Researcher: This site on 8-oxo-dGTP diphosphatase mixes hydrophobic side chains with lysines and an arginine, so a binder has to cover greasy surface while accommodating positive charge. The binder here is a nanobody, with residues numbered sequentially along each chain rather than by an antibody scheme.

The target sequence is: MSGVINVYKAGGILIKDGKFLVTRSNGKDIFYAPGGRIEQGEDSESALVRELEEELSIRVKKEHLKPFGTFFHPGAGEEHLTIKMDVFLVEAWEGEIAPGNEIEEFLWISSSPPSNIKIGSIFGEEVLPRLKASGLIE

The starting nanobody is: QLQLVESGGGLVQAGGSMRLSCAASGSISGDVMGWHRQAPGKQRELVAAIDDEATIYDDSVKGRFTISRDNTKNTVYLQMNSLKVEDTAVYYCAREDYDEDGKDYWGQGTQVTVSS

In silico complex, binder last:
Amino acid sequence: MSGVINVYKAGGILIKDGKFLVTRSNGKDIFYAPGGRIEQGEDSESALVRELEEELSIRVKKEHLKPFGTFFHPGAGEEHLTIKMDVFLVEAWEGEIAPGNEIEEFLWISSSPPSNIKIGSIFGEEVLPRLKASGLIE
Amino acid sequence: QLQLVESGGGLVQAGGSMRLSCAASGSISGDVMGWHRQAPGKQRELVAAIDDEATIYDDSVKGRFTISRDNTKNTVYLQMNSLKVEDTAVYYCAREDYDEDGKDYWGQGTQVTVSS
């Protein structure tokens, strides 16, 4: 059969005291890194800057985004629709983290999150192990 | 919030044709849009998807169904030709903004019934 259409997303790694930030949206069960869909007219860095302000009430300059990697995951079991996520290390930000209206909860977690917390596959399976191996998180 | 309303479903004889429309309440330019279907007793499945340039189709409908879009009307279409009884399902339009929870933007669906 035919090729794959990607849904393009950007995600941010924020680290504080050896832990990284995850958020859970209203009405959802899984925690993800902050970020979201890349919209028309945006590159992935612009999308992430916009999402960080919307979700966390912080301002981030593009110069503080360090490329970490690009990751793929099948969306909701649809192998022909794939999430393609550009992930950045967010090295600095201005303002205090406060959840936006669409965010129900955020947490700072180590590489060994509590067993009752579900982490999205890209971060749980790809990003977390790399962060631990590099010594950036506990 | 984006709203999607499907129309154009109904009863059709096998071998016939039908065109579904999906009207969006706002701009869909740059979005990935899709048609899914759910037959009785089965899981919802992707039928076709379109970004601004490319289309993909489930193997069971390839060559018979055509997805298209008109961004000036914020509308997505599904032209269904050579319909078969197994195409009977509720057809849903979606904006593909997937996460692992499976929560997407969906319309209410339109019933397509293909009689032999």

How do they meet?

Modeller: All the structures and outcomes discussed here are computed, not measured. The binder's Ile56, in CDR2, lies against the target's Met1, Gly3, Ile5 and His80. In CDR3, Tyr98 covers target Leu81 and Ile83, and Glu100 hydrogen-bonds to target Tyr32, His73 and Ser121. Binder Asp31, Asp97 and Asp99 form salt bridges with target Arg37, Lys9 and Lys28, respectively. This design is the first reference, and each variant is built on the reference and compared with it.

Researcher: What does Ser29→Lys do in CDR1?

Modeller: It is predicted to be harmless, but brings no gain and is not kept. Serine hydrogen-bonds to target Gln40, whereas lysine finds no lasting partner. Contacts elsewhere are both gained and lost, so that hydrogen bond seems dispensable or easily compensated.

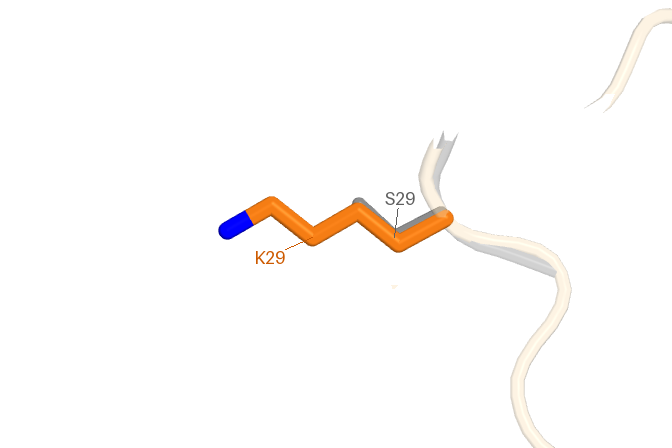
Ser29→Lys, with the old binder laid onto the new pose, the old side chain gray and the new one orange; target residues, blue in close-ups, are too distant to appear here. These views use one predicted model apiece and draw its polar contacts as dashes; some don't hold up in repeat predictions, and the text doesn't count them.

Researcher: And Gly102→Met in CDR3?

Modeller: That scores level with the reference, so glycine stays. Glycine has no stable contact, and methionine only grazes target Lys28. The added hydrophobic side chain apparently finds little to bury itself against.

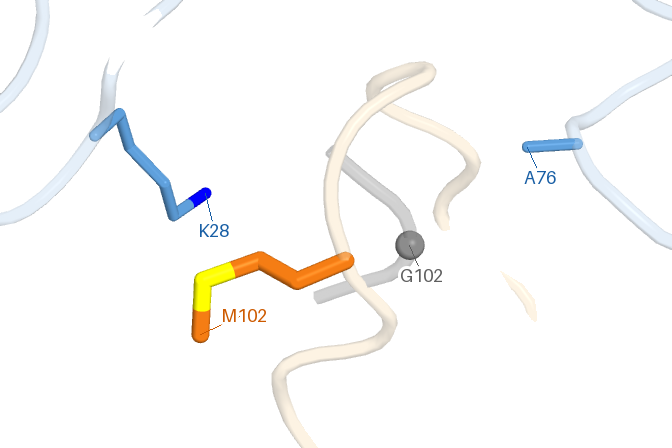
Gly102→Met, with target Lys28 and Ala76.

Researcher: How about shortening a CDR2 side chain with Ile50→Ala?

Modeller: The prediction is essentially unchanged, and so is the reference. Both residues merely brush target Ile5, which suggests that isoleucine's extra carbons contribute little to the interface.

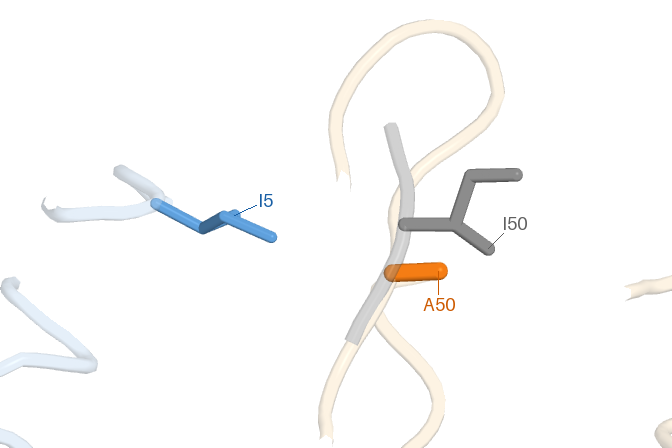
Ile50→Ala, with target Ile5.

Researcher: What about Ala54→Met in the same loop?

Modeller: It comes out even in the prediction and is not carried forward. Alanine hardly reaches target Ile5, while methionine rests against it. The pairing is chemically reasonable, but its benefit may be offset by the cost of restraining a flexible side chain.

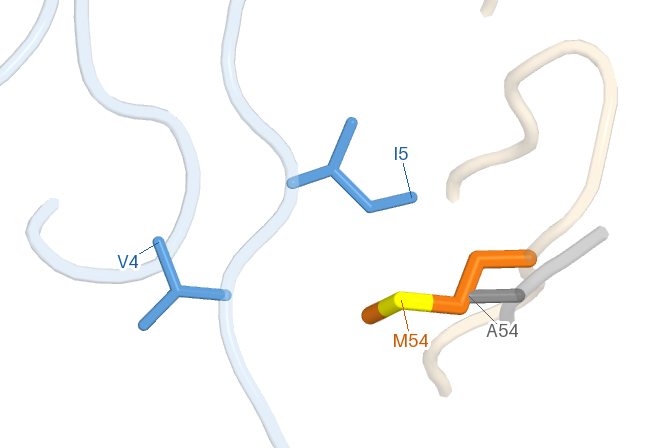
Ala54→Met, with target Val4 and Ile5.

Researcher: How does Ile56→Phe + Tyr57→Phe fare, also in CDR2?

Modeller: The pair is predicted to be harmful and is dropped. In the reference, Ile56 fits against the target's N-terminal stretch and His80, while Tyr57 skims target Met1 and Ser2. The variant cannot be placed reliably, so its contacts are unknown. A rigid ring may fit poorly where branched isoleucine sits, but this variant alone cannot separate the two mutations.

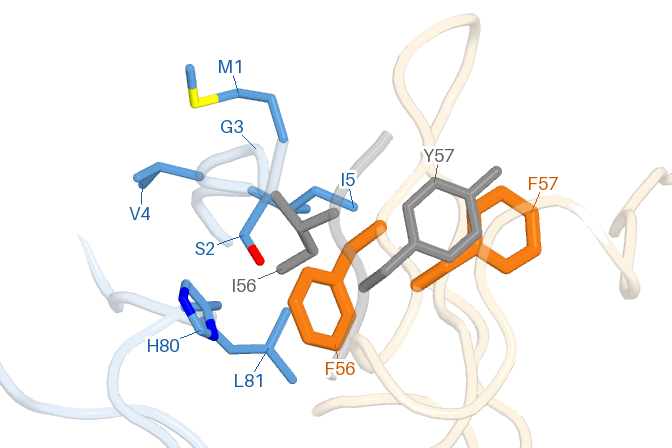
Ile56→Phe + Tyr57→Phe, with target Met1 through Ile5, His80 and Leu81.

Researcher: What happens with Tyr98→Thr + Asp101→Thr in CDR3?

Modeller: It scores below the reference and is set aside. Tyr98 lies against target Gly75, Leu81 and Ile83 and has a backbone hydrogen bond to Lys9. Binder Asp101 touches target Lys28 and Ile30 and hydrogen-bonds to the backbone of Asp29. No dependable pose emerges with the threonines. Reduced hydrophobic coverage, lost negative charge or both could be responsible.

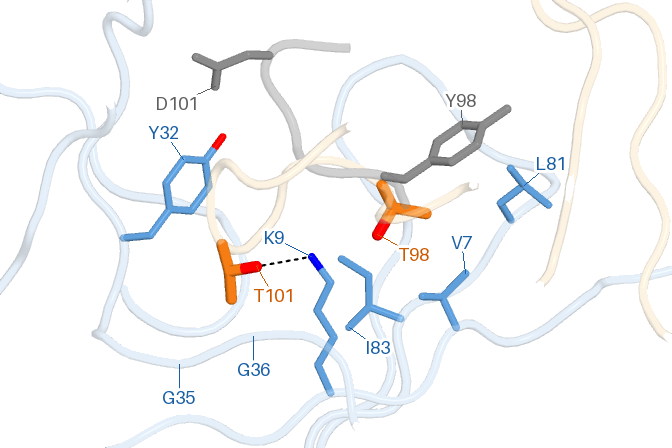
Tyr98→Thr + Asp101→Thr, with target residues including Val7, Lys9, Tyr32, Leu81 and Ile83.

Researcher: And the charge reversal Asp99→Lys, in that loop?

Modeller: It comes out behind in the prediction, so aspartate stays. Asp99 forms a salt bridge with target Lys28, whereas the lysine variant has no trustworthy docking arrangement. A long, positive side chain is plausibly unwelcome beside the target's own lysines.

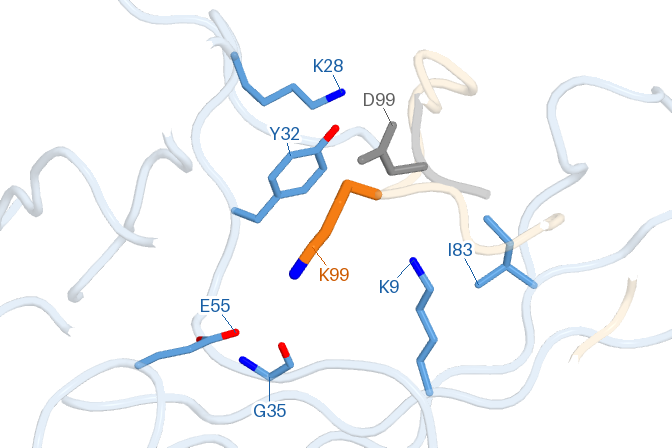
Asp99→Lys, with target residues including Lys9, Lys28 and Tyr32.

Researcher: What of Ile56→Tyr + Asp99→Gly, spanning CDR2 and CDR3?

Modeller: That is predicted to be harmful and is not kept. It replaces both the isoleucine against the target's N-terminus and the aspartate paired with target Lys28, and the resulting pose is uncertain. An aromatic ring at 56 is again a suspect, although glycine could also loosen CDR3.

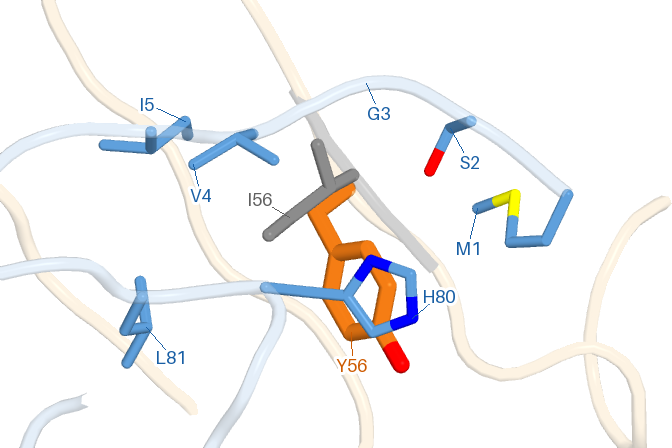
Ile56→Tyr, with the variant laid onto the earlier design's pose beside target Met1 through Ile5, His80 and Leu81.

Researcher: What does Tyr57→Phe do alone?

Modeller: It is predicted to be harmless, leaving the reference as it is. Tyrosine's faint contacts with target Met1 and Ser2 disappear without evident cost. That points to Ile56→Phe as the likelier cause of the earlier pair's setback.

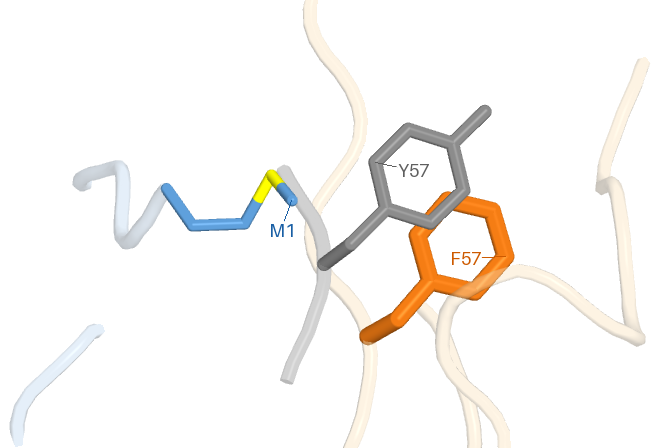
Tyr57→Phe, with target Met1.

Researcher: How about Glu100→Asn in CDR3?

Modeller: It scores below the reference, and glutamate is retained. Glu100 makes a backbone hydrogen bond to target Tyr32, hydrogen-bonds to His73 and Ser121, and lies against Gly120. The asparagine variant gives no reliable pose. Being shorter and uncharged, asparagine probably cannot sustain that polar network.

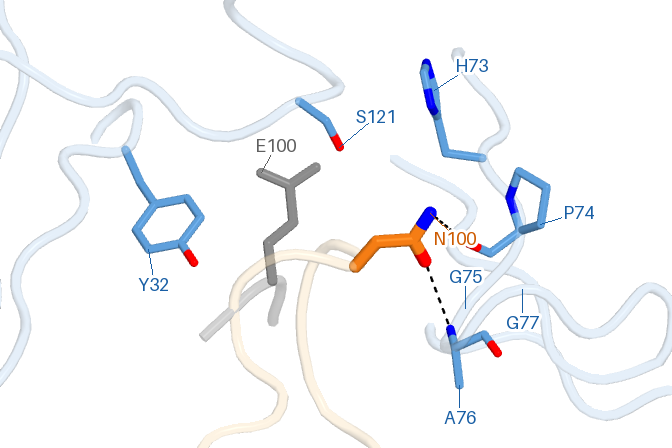
Glu100→Asn, with target Tyr32, His73 through Gly77, and Ser121.

Researcher: And Asp99→Ser, next door?

Modeller: It comes out level in the prediction and is not adopted. The salt bridge to target Lys28 goes, and serine only brushes target Tyr32 and Ala76. The bridge therefore looks optional, and lysine's penalty here more likely reflects its charge or size than the missing aspartate.

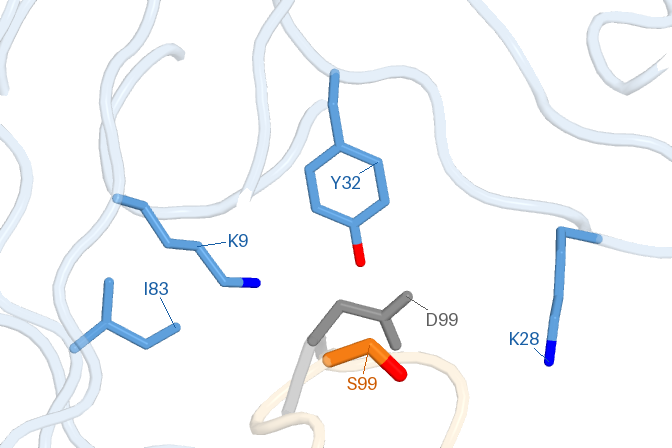
Asp99→Ser, with target Lys9, Lys28, Tyr32 and Ile83.

Researcher: What does Ala49→Ile do in CDR2?

Modeller: It scores about the same, so alanine remains. Alanine grazes target Ile5 and Leu81, while isoleucine settles against Ile5 and His80. The pose shifts as well: binder Val32 loses target Ile5, and target Arg37 trades its salt bridge with binder Asp31 for a backbone hydrogen bond with Gly30. The gains and losses may cancel.

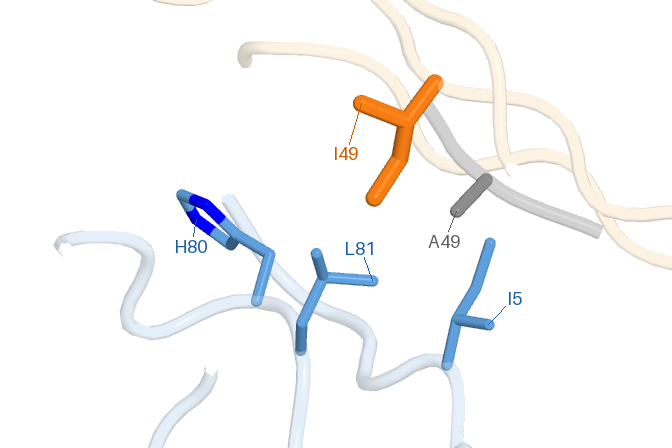
Ala49→Ile, with target Ile5, His80 and Leu81.

Researcher: What about Glu96→Tyr in CDR3?

Modeller: It is predicted to be helpful and becomes the reference. Both residues lie against target Leu81, but an aromatic ring probably suits that hydrophobic neighbour better than a carboxylate, which is costly to take out of water. Elsewhere, binder Arg95 no longer sits close to the like-charged target Arg37, and binder Asp97 gains a salt bridge with target Lys28. Arg37 again swaps binder Asp31 for Gly30.

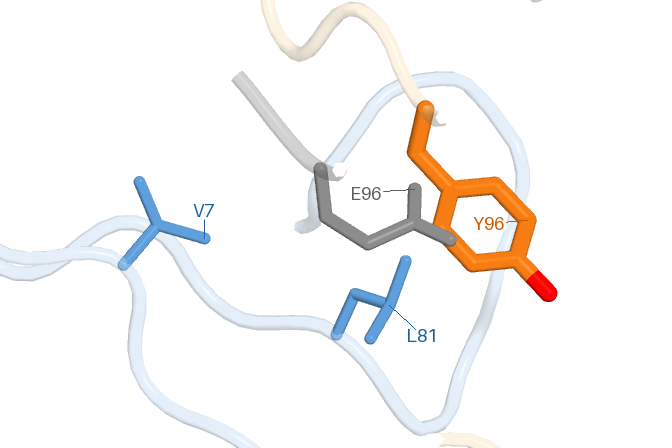
Glu96→Tyr, with target Val7 and Leu81.

Researcher: How does Tyr98→Leu fare on that background?

Modeller: It comes out ahead in the prediction and is carried forward. In this reference, tyrosine contacts target Val7, Leu81 and Ile83; leucine keeps those and adds Gly75 and Thr82. The pose shifts, restoring binder Asp31's bridge to target Arg37 and bringing binder Val32 onto target Val7. A compact, branched side chain may nestle into this patch better than a ring.

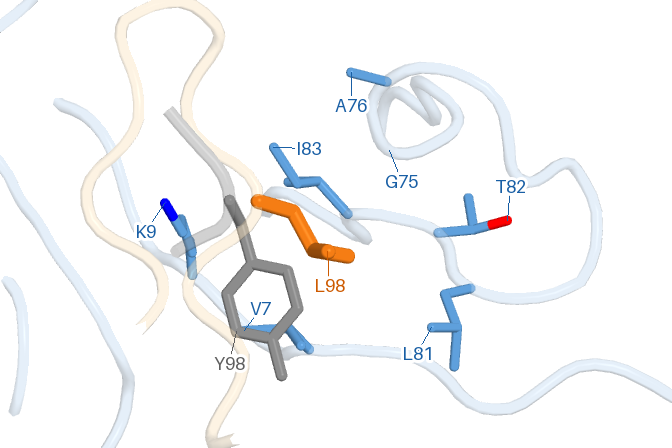
Tyr98→Leu, with target residues including Val7, Gly75, Leu81, Thr82 and Ile83.

Researcher: And Ala54→Ser + Asp104→Trp, in CDR2 and CDR3?

Modeller: The pair scores above the reference and replaces it. Serine rests against target Ile5, which alanine scarcely reaches. Asp104 has no persistent partner, whereas tryptophan covers target Ala76 and Glu78 and hydrogen-bonds to the latter. The pose moves again, with binder Asp51 taking over from Asp31 at target Arg37. Tryptophan's broad ring and hydrogen-bond donor offer a plausible explanation, but neither mutation appears alone, so the credit belongs to the pair.

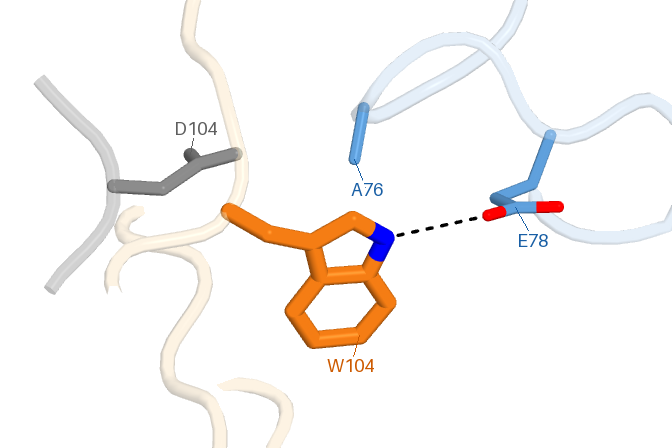
Asp104→Trp, with the old binder laid onto the new pose beside target Ala76 and Glu78.

Researcher: What does Thr55→Ser do in CDR2?

Modeller: It comes out far behind in the prediction and is rejected. Threonine lightly touches target Ser2 through Ile5, and serine only Ser2. Binder Asp51 loses its bridge to target Arg37, binder Ser54 leaves target Ile5, and framework Leu46 leaves target Glu78, although binder Asp99 gains a bridge to target Lys9. Threonine's own faint contacts do not explain so large a drop; its branching may help hold the loop in shape.

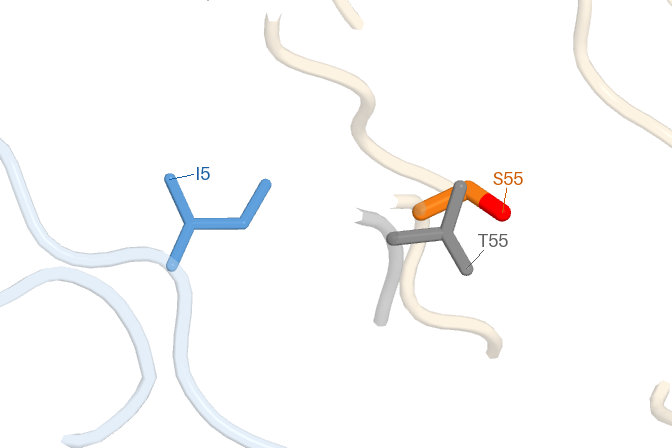
Thr55→Ser, with target Ile5.

Researcher: Which design is best overall?

Modeller: The one carrying Ala54→Ser + Glu96→Tyr + Tyr98→Leu + Asp104→Trp. It scores far above the start, and its interface is predicted with confidence.

Its sequence is: QLQLVESGGGLVQAGGSMRLSCAASGSISGDVMGWHRQAPGKQRELVAAIDDESTIYDDSVKGRFTISRDNTKNTVYLQMNSLKVEDTAVYYCARYDLDEDGKWYWGQGTQVTVSS

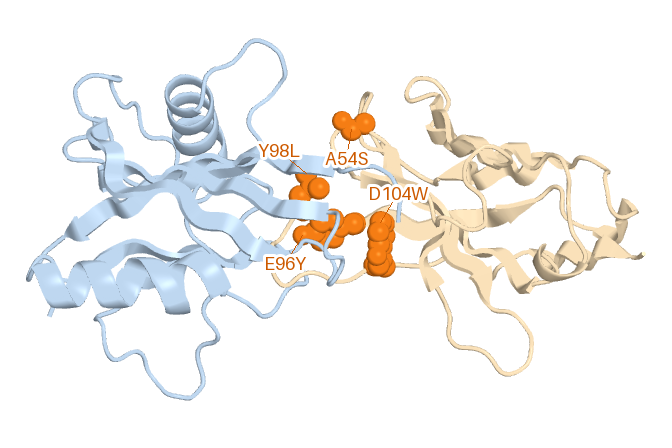
The whole final complex, with the target pale blue, the binder pale orange and the side chains that differ from the start as orange spheres.

Researcher: What does this target want from a binder, then?

Modeller: The predictions favor hydrophobic coverage with polar contacts alongside. In the final complex, binder Ile56 lies against the target's N-terminal stretch and His80, Tyr96 covers target Gly75, Ala76, Leu81 and Ile83, and Leu98 now meets target Val7 and Arg37. That suggests branched aliphatic side chains at 56 and 98 and an aromatic one at 96. Tryptophan at 104, against target Ala76 and Glu78, is favored together with serine at 54.

On the polar side, they favor keeping binder Glu100 by target Tyr32, His73 and Ile122. Acidic residues face the target's positive charges, with binder Asp51 at Arg37 and binder Asp97 and Asp99 at Lys28, though serine is tolerated at 99 in the starting design. They also strongly favor threonine over serine at 55, despite its light contact.

They argue against lysine at 99 and asparagine at 100, against threonines at 98 and 101 together and, less certainly, against aromatic rings at 56. Extra hydrophobic bulk at 49, 54 or 102 brings no predicted gain.